The starting design is a helical minibinder of 64 residues, and the modelling cannot place it reliably on its target, the sporulation and cell division protein SsgA from Actinomycetes. Every structure and binding effect described here is computed, and none has been measured.

Target sequence: MDVFIKGNDRTRQAGATDGRERAVDNNAVHQNQFVYLSGCETPVLSRLTYAPSAPFTVALAFRVEPGEWVEWEFSRDLLITGLHAPAGIGDVRIRPDLSPSDDDVLVIELESPDGYAAVEINKGDVKAFVDATLTRVPLGYESDRLDIDAVITNLTTARP

Starting binder sequence: SSYEKYKEIKESFEKIKEEYKNGEIDRKELFEKLKKIKKYMKKQNLTPRQKSFLKLMILKVEQL

Folding the sequences together gives this model.
């Protein structure tokens, strides 16, 4: 189980789309959805993100203040497995909610020696996100994506 | 030392949360105390995980 917190430095520049190659993240998947912190009735805005340039990893971010987000990165496989069964043994764990009244919810548990948080997210939202990521990079093809960005950059700036 | 500051902040937060749940402070007092914690957190060299957990915990209490 590959669970890492990585700084995903996504510097976004307006105007980077001047008609030239924008290939690095133009197939990225971004999905906003409301989630619930366990024990809360007020939803929290969240964002799932997947970039083919980092094909094994997804990011889940929560808006904690206007203009301020906290982000967790973890393996895409945790979402895929977690749709159907408990996934993960480390600091990110995902499981279907076993509540008899609502089987459309996944629970995402975030834990470390420093703390614990549980988040309830709509199963359909997670499935839609996972399906979109698999359309970009199918299972078993993740390693093919790791070198593509370097090759494209060399071709567009080539000085052989 | 970041662990010591994290633990200090977490303990202060849990105390405030308990006071609110017991009715010892009202919602206005809760928000004022949480604002002070947030300001203090900005001055500390907390790890990203420590900051994330504290922020999520505060957000949860603010929505009670």
């Amino acid at each position: 189980m590959d669970v890492f917190i990585k700084g995903n430095d996504r510097t976004r520049q307006a105007g980077a789309t001047d008609g030239r190659e924008r290939a690095v993240d133009n197939n990225a998947v971004h999905q906003n959805q409301f989630v619930y912190l366990s024990g809360c009735e007020t939803p929290v805005l969240s964002r799932l993100t997947y970039a083919p340039s980092a094909p094994f990893t997804v990011a889940l971010a929560f808006r904690v203040e206007p203009g301020e987000w906290v982000e967790w990165e973890f393996s895409r496989d945790l979402l895929i497995t977690g749709l159907h069964a408990p996934a993960g043994i480390g600091d990110v764990r995902i499981r279907p909610d076993l509540s008899p009244s609502d089987d459309d919810v996944l629970v995402i548990e975030l834990e470390s020696p420093d703390g614990y948080a549980a988040v309830e997210i709509n199963k359909g939202d997670v499935k839609a996100f996972v399906d979109a990521t698999l359309t970009r990079v199918p299972l078993g093809y993740e390693s093919d994506r790791l070198d593509i960005d370097a090759v494209i950059t060399n071709l567009t700036t080539a000085r052989p | 030392s970041s662990y010591e500051k994290y633990k200090e902040i977490k303990e202060s937060f849990e105390k405030i949360k308990e006071e609110y749940k017991n009715g010892e402070i009202d919602r206005k007092e809760l928000f004022e105390k949480l604002k002070k914690i947030k300001k203090y957190m900005k001055k500390q060299n907390l790890t990203p995980r420590q900051k994330s957990f504290l922020k999520l915990m505060i957000l949860k209490v603010e929505q009670l």

Each mutant is built from, and compared with, the baseline, which is the best design so far. The first replacement is K10R, in helix 1 of the binder, where Lys10 has no assignable partner while the pose is uncertain. The mutant ranks about the same and is just as hard to place. Trading one positive side chain for another seems to supply no anchor, so the starting design remains the baseline.

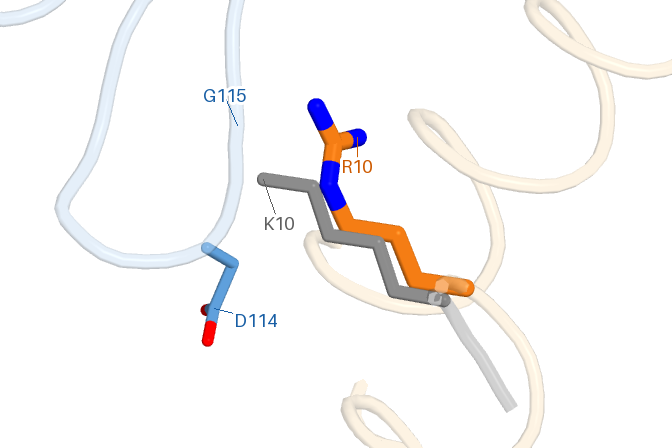
K10R is shown with target Asp114 and Gly115; in the close-ups, the old side chain is gray, the new one orange and target residues blue. These views use one predicted model apiece and draw its polar contacts as dashes; only those that persist from model to model count as bonds in the text.

K55Y changes Lys55 in binder helix 3, whose contacts are likewise undefined. The mutant ranks far better and becomes the baseline. The binder now has a well-defined position, with Tyr55 lying against Val64, Glu68 and Val70 on the target's strands. A broad aromatic ring probably covers the two valines better than a flexible, charged lysine can.

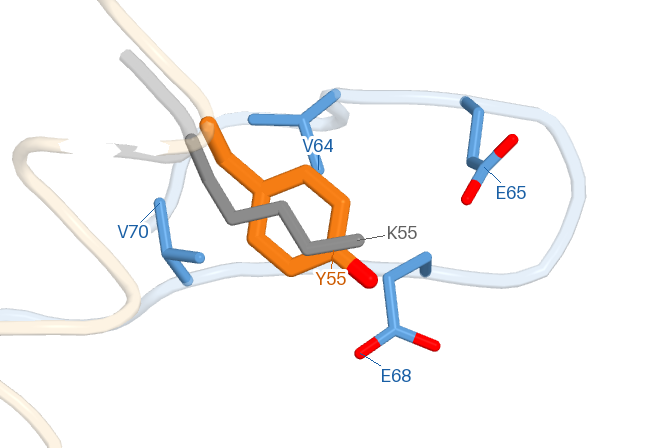
K55Y is shown with target Val64, Glu65, Glu68 and Val70.

K10R is made again on this baseline, where binder Lys10 just grazes Asp114 in a target loop. Predicted affinity is essentially unchanged, and the replacement is not kept. Arg10 does form a hydrogen bond to the backbone of Asp114, but such a bond may gain little over those both partners would make with water.

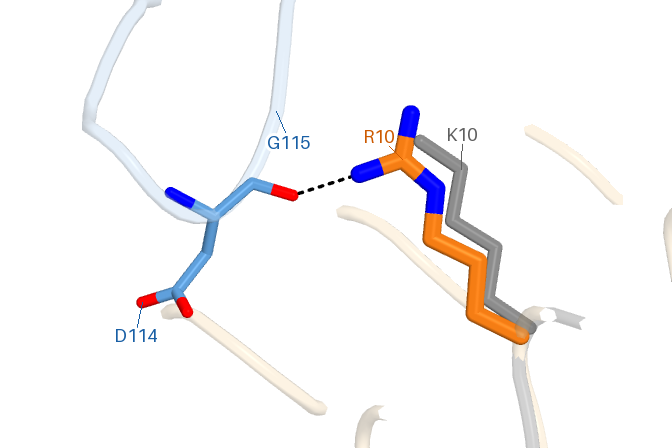
K10R, in the Tyr55 background, is shown with target Asp114 and Gly115.

F53R replaces a helix 3 phenylalanine that nestles against target Trp72, Leu110, Glu111, Ser112, Asp114, Gly115 and Tyr116. This is predicted to be very harmful, and Phe53 stays. With arginine, the binder no longer has a dependable placement. The likely cost is the loss of the ring's packing, along with the introduction of a charge beside nonpolar side chains.

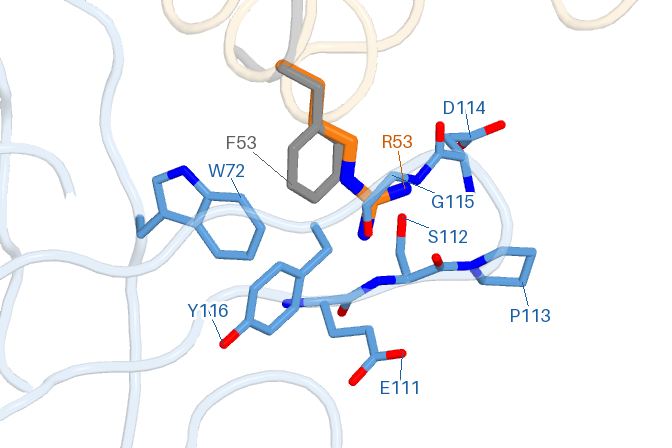
F53R is laid onto the baseline pose, with target Trp72, Glu111, Ser112, Pro113, Asp114, Gly115 and Tyr116.

F53N puts a small, neutral amide in place of the same ring, which lies beside target Trp72 and Leu110. The mutant ranks far worse and is dropped. Its position on the target is also uncertain. Since asparagine carries no charge, the missing hydrophobic surface looks like the cause common to both results.

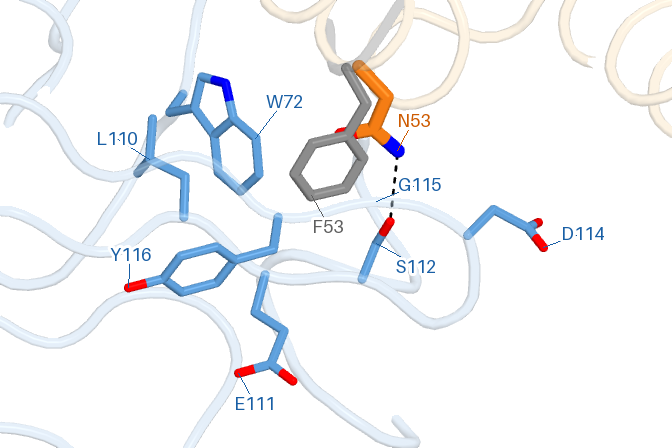
F53N is shown with target Trp72, Leu110, Glu111, Ser112, Asp114, Gly115 and Tyr116.

Near the end of helix 3, Q63N shortens a glutamine that rests against Cys40 and Thr42 in a target loop. The replacement is predicted to be harmless but no real help, so the baseline stands. Asn63 reaches Thr42 and no longer Cys40, which suggests that the glutamine's contact with the cysteine contributes little.

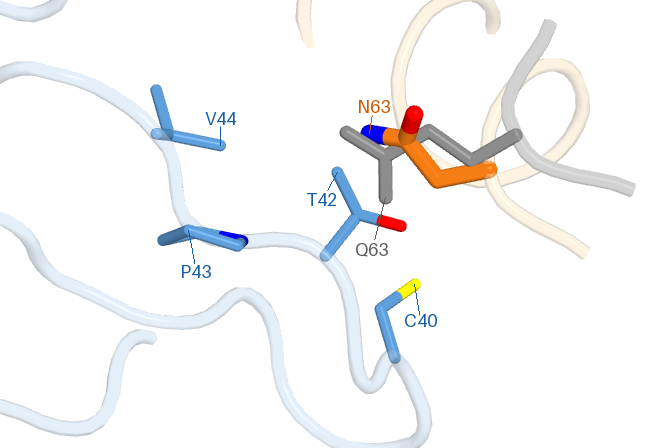
Q63N is shown with target Cys40, Thr42, Pro43 and Val44.

Q63D exchanges that glutamine, still against target Cys40 and Thr42, for aspartate. Predicted affinity increases, and K55Y/Q63D becomes the baseline. Asp63 keeps both contacts and adds hydrogen bonds to the target backbone at Glu41 and Thr42, and to the Thr42 side chain. Binder Lys60 meanwhile loses its bond to the backbone of target Ser38. Asparagine is nearly the same size and brings no gain, so the benefit probably comes from the carboxylate, a strong acceptor for backbone NH and hydroxyl groups.

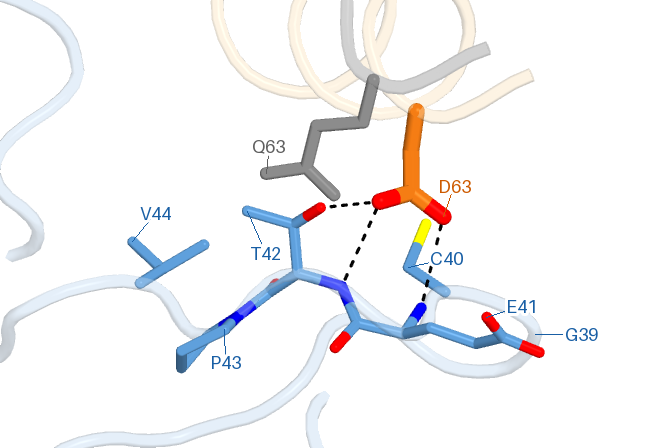
Q63D is shown with target Gly39, Cys40, Glu41, Thr42, Pro43 and Val44.

L56F enlarges a leucine in the middle of helix 3 that touches only Leu37 of the target. The mutant ranks better, making K55Y/L56F/Q63D the baseline. Phe56 retains Leu37 and also reaches target Phe62, Val70, Leu110 and Ala117. The ring appears to fill a hydrophobic hollow among the strands that leucine leaves partly empty, outweighing a lost contact between binder Leu59 and target Val44.

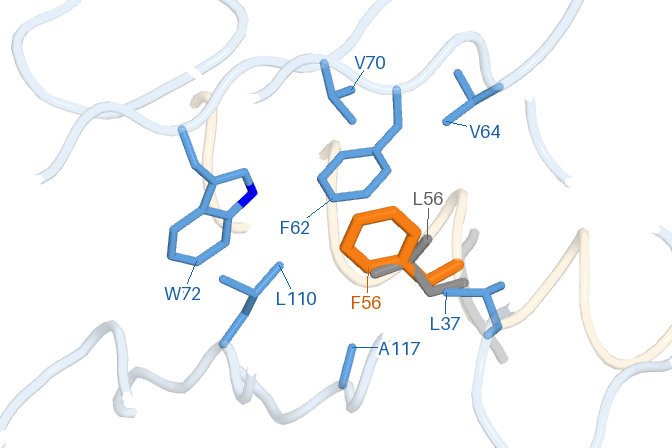
L56F is shown with target Leu37, Phe62, Val64, Val70, Trp72, Leu110 and Ala117.

In binder helix 2, K42E reverses the charge of a lysine that forms a salt bridge with target Glu65. Predicted affinity decreases sharply, so Lys42 is retained. The modelling no longer settles on an arrangement for the complex, plausibly because an attraction to Glu65 has become a repulsion on a stretch that also carries target Glu68.

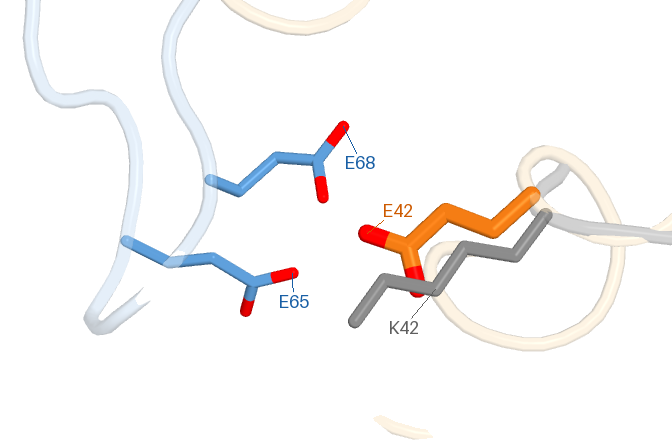
K42E is laid onto the baseline pose, with target Glu65 and Glu68.

F56Y adds a hydroxyl to the binder ring that sits among target Leu37, Phe62, Val70, Leu110 and Ala117. The mutant ranks far worse and is set aside. It has no trustworthy pose from which to read contacts. The side chains lining the hollow are nonpolar, however, so the hydroxyl would probably be crowded or buried without a hydrogen-bonding partner.

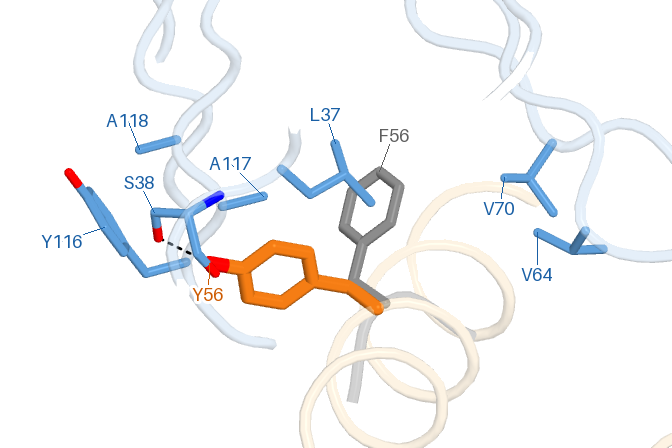
F56Y is shown with target Leu37, Ser38, Val64, Val70, Tyr116, Ala117 and Ala118.

Y55K restores the starting lysine in place of binder Tyr55, which in this baseline lies along target Val64, Glu65 and Glu68 and hydrogen-bonds to Glu65. The reversal is predicted to be very harmful and is not adopted. Placement becomes uncertain again, even with Phe56 and Asp63 present. A positive charge near the two glutamates evidently cannot stand in for the tyrosine.

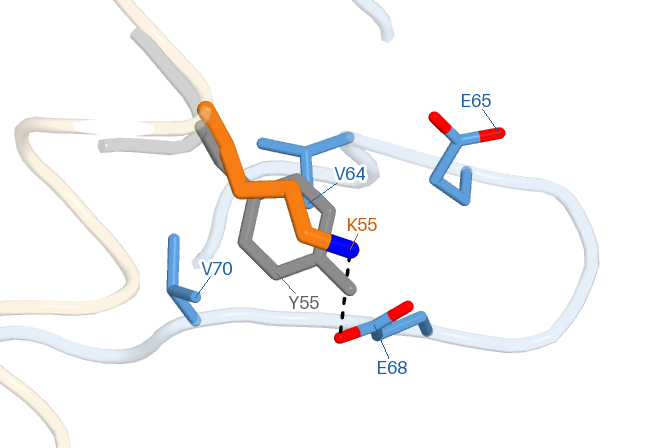
Y55K is shown with target Val64, Glu65, Glu68 and Val70.

K60Y replaces a helix 3 lysine that leans on target Leu37 and Cys40. The ranking hardly moves, and the baseline keeps Lys60. Tyr60 touches Cys40 alone. With such different side chains faring alike, this position seems to make few demands.

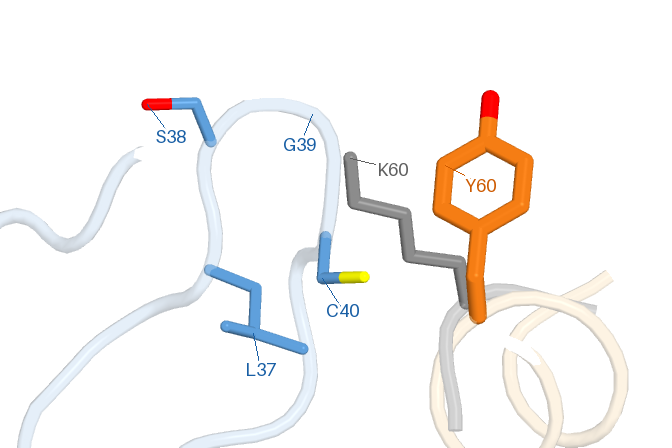
K60Y is shown with target Leu37, Ser38, Gly39 and Cys40.

Y55M substitutes a flexible, nonpolar chain for the tyrosine that meets target Val64, Glu65 and Glu68. Predicted affinity decreases, and Tyr55 stays. Met55 still touches Val64 and Glu65, but gives up Glu68 and the hydrogen bond. Binder Lys38 gains a packing contact with Glu65, while binder Lys42 loses its salt bridge to it. Methionine seems to preserve part of the packing while weakening the polar interactions around that glutamate.

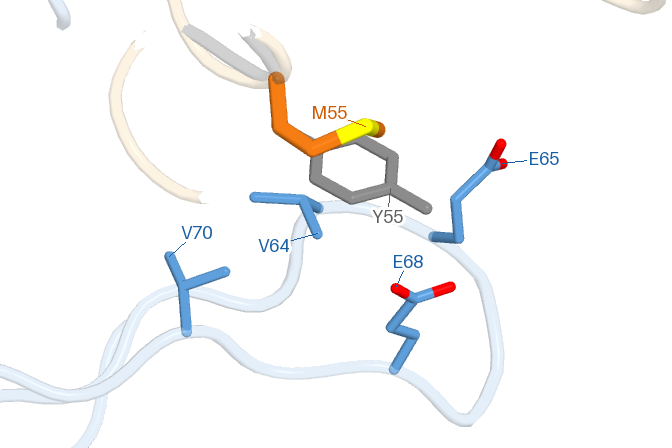
Y55M is shown with target Val64, Glu65, Glu68 and Val70.

F53L puts leucine in place of binder Phe53, which now contacts target Trp72, Leu110 through Ser112, and Asp114 through Ala117. The mutant ranks far worse and is not carried forward. Leu53 reaches only Trp72, Ser112, Gly115 and Tyr116. Binder Gln50 also lets go of target Asp114, while binder Tyr3 and Lys10 form new hydrogen bonds to that residue. These apparently do not compensate, and the site seems to need the size and flat face of a ring as well as hydrophobicity.

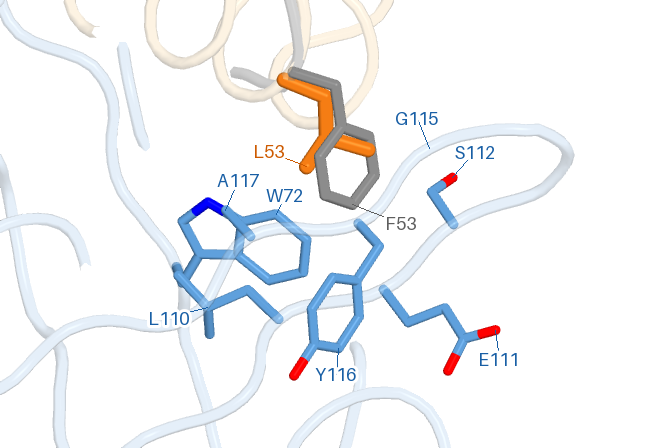
F53L is shown with target Trp72, Leu110, Glu111, Ser112, Gly115, Tyr116 and Ala117.

R49Y changes an arginine early in helix 3 that lies against target Trp72 and forms a salt bridge with target Asp91. Predicted affinity stays about level, and Arg49 remains in the baseline. Tyr49 keeps both neighbours, hydrogen-bonds to Asp91 and extends to target Gly15, Ala16 and Ser112. The added surface may just offset the loss of the salt bridge and of the hydrogen bond between binder Gln50 and target Asp114.

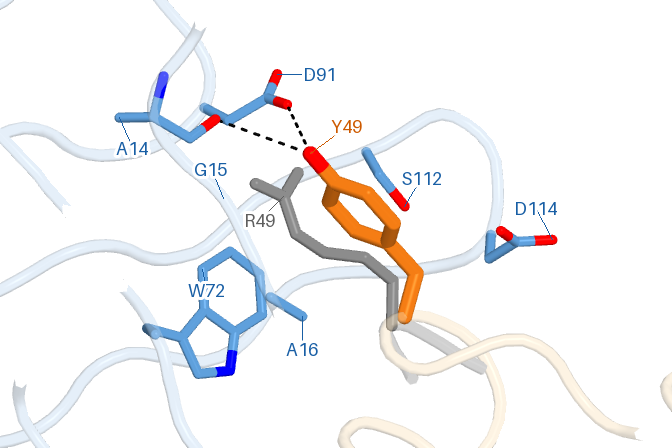
R49Y is shown with target Ala14, Gly15, Ala16, Trp72, Asp91, Ser112 and Asp114.

Y55F removes the hydroxyl from binder Tyr55, which bonds to target Glu65 and also touches Val64 and Glu68. The replacement is predicted to be harmful and is not kept. Phe55 contacts only Val64. Binder Lys38 loses its salt bridge to Glu65, and target Val70 parts from binder Ser52 and Phe56 while meeting binder Lys51. The hydroxyl probably holds the ring against Glu65 and helps seat the surrounding helix.

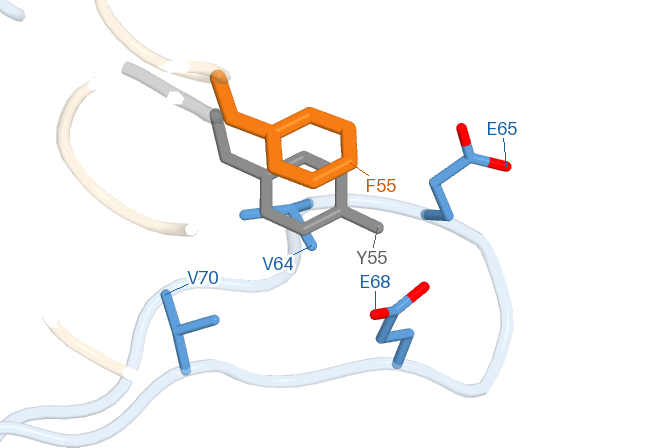
Y55F is shown with target Val64, Glu65, Glu68 and Val70.

K10T shortens the helix 1 lysine that brushes target Asp114. The mutant ranks level with the baseline, which stays as it is. Thr10 makes no consistent contact with the target. Lysine, arginine and threonine all fare alike here, as expected of a position on the fringe of the interface.

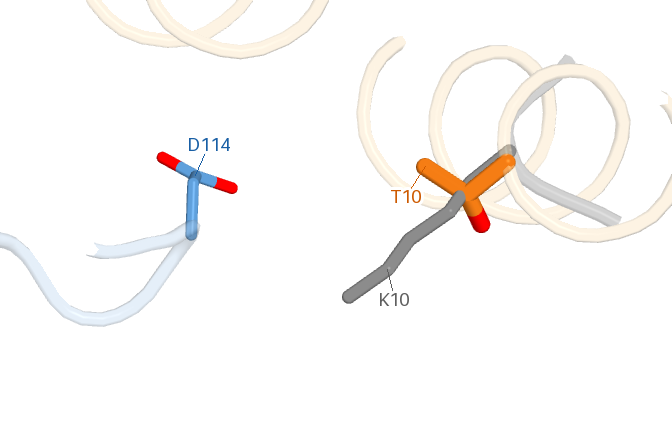
K10T is shown with target Asp114.

The best design overall is K55Y/L56F/Q63D. It ranks far better than the starting design, and its interface is predicted with confidence.

Final binder sequence: SSYEKYKEIKESFEKIKEEYKNGEIDRKELFEKLKKIKKYMKKQNLTPRQKSFLYFMILKVEDL

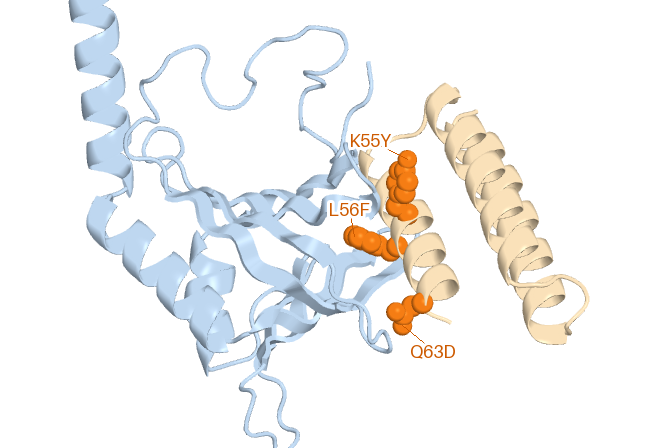
The whole final complex is shown with the target pale blue, the binder pale orange and the side chains changed by K55Y/L56F/Q63D as orange spheres.

Against SsgA, the predictions favor a helix that presents three aromatic side chains, each with its own requirements. Binder position 53 prefers phenylalanine, set against target Trp72, Leu110 and the turn around Asp114. Position 56 prefers phenylalanine too, filling the nonpolar hollow formed by target Leu37, Phe62, Val70, Leu110 and Ala117. Position 55 prefers tyrosine, whose ring covers target Val64 while its hydroxyl bonds to Glu65. The same hydroxyl is thus favored beside a carboxylate and strongly disfavored one residue along, in nonpolar surroundings.

Around this core, the predictions favor aspartate at binder position 63 to engage the target loop at Glu41 and Thr42, and lysine at position 42 to pair with target Glu65. Binder Tyr6, Lys38, Gln50, Ser52 and Leu59 also make contacts in the model, but their importance is untested. Positions 10, 49 and 60 tolerate the replacements tried, and extra contacts at 10 or 49 bring no clear gain.

The choices predicted to cost most are arginine, asparagine or leucine at binder position 53, lysine at 55, tyrosine at 56 and glutamate at 42. Methionine and phenylalanine at 55 carry a smaller predicted penalty but are also best avoided.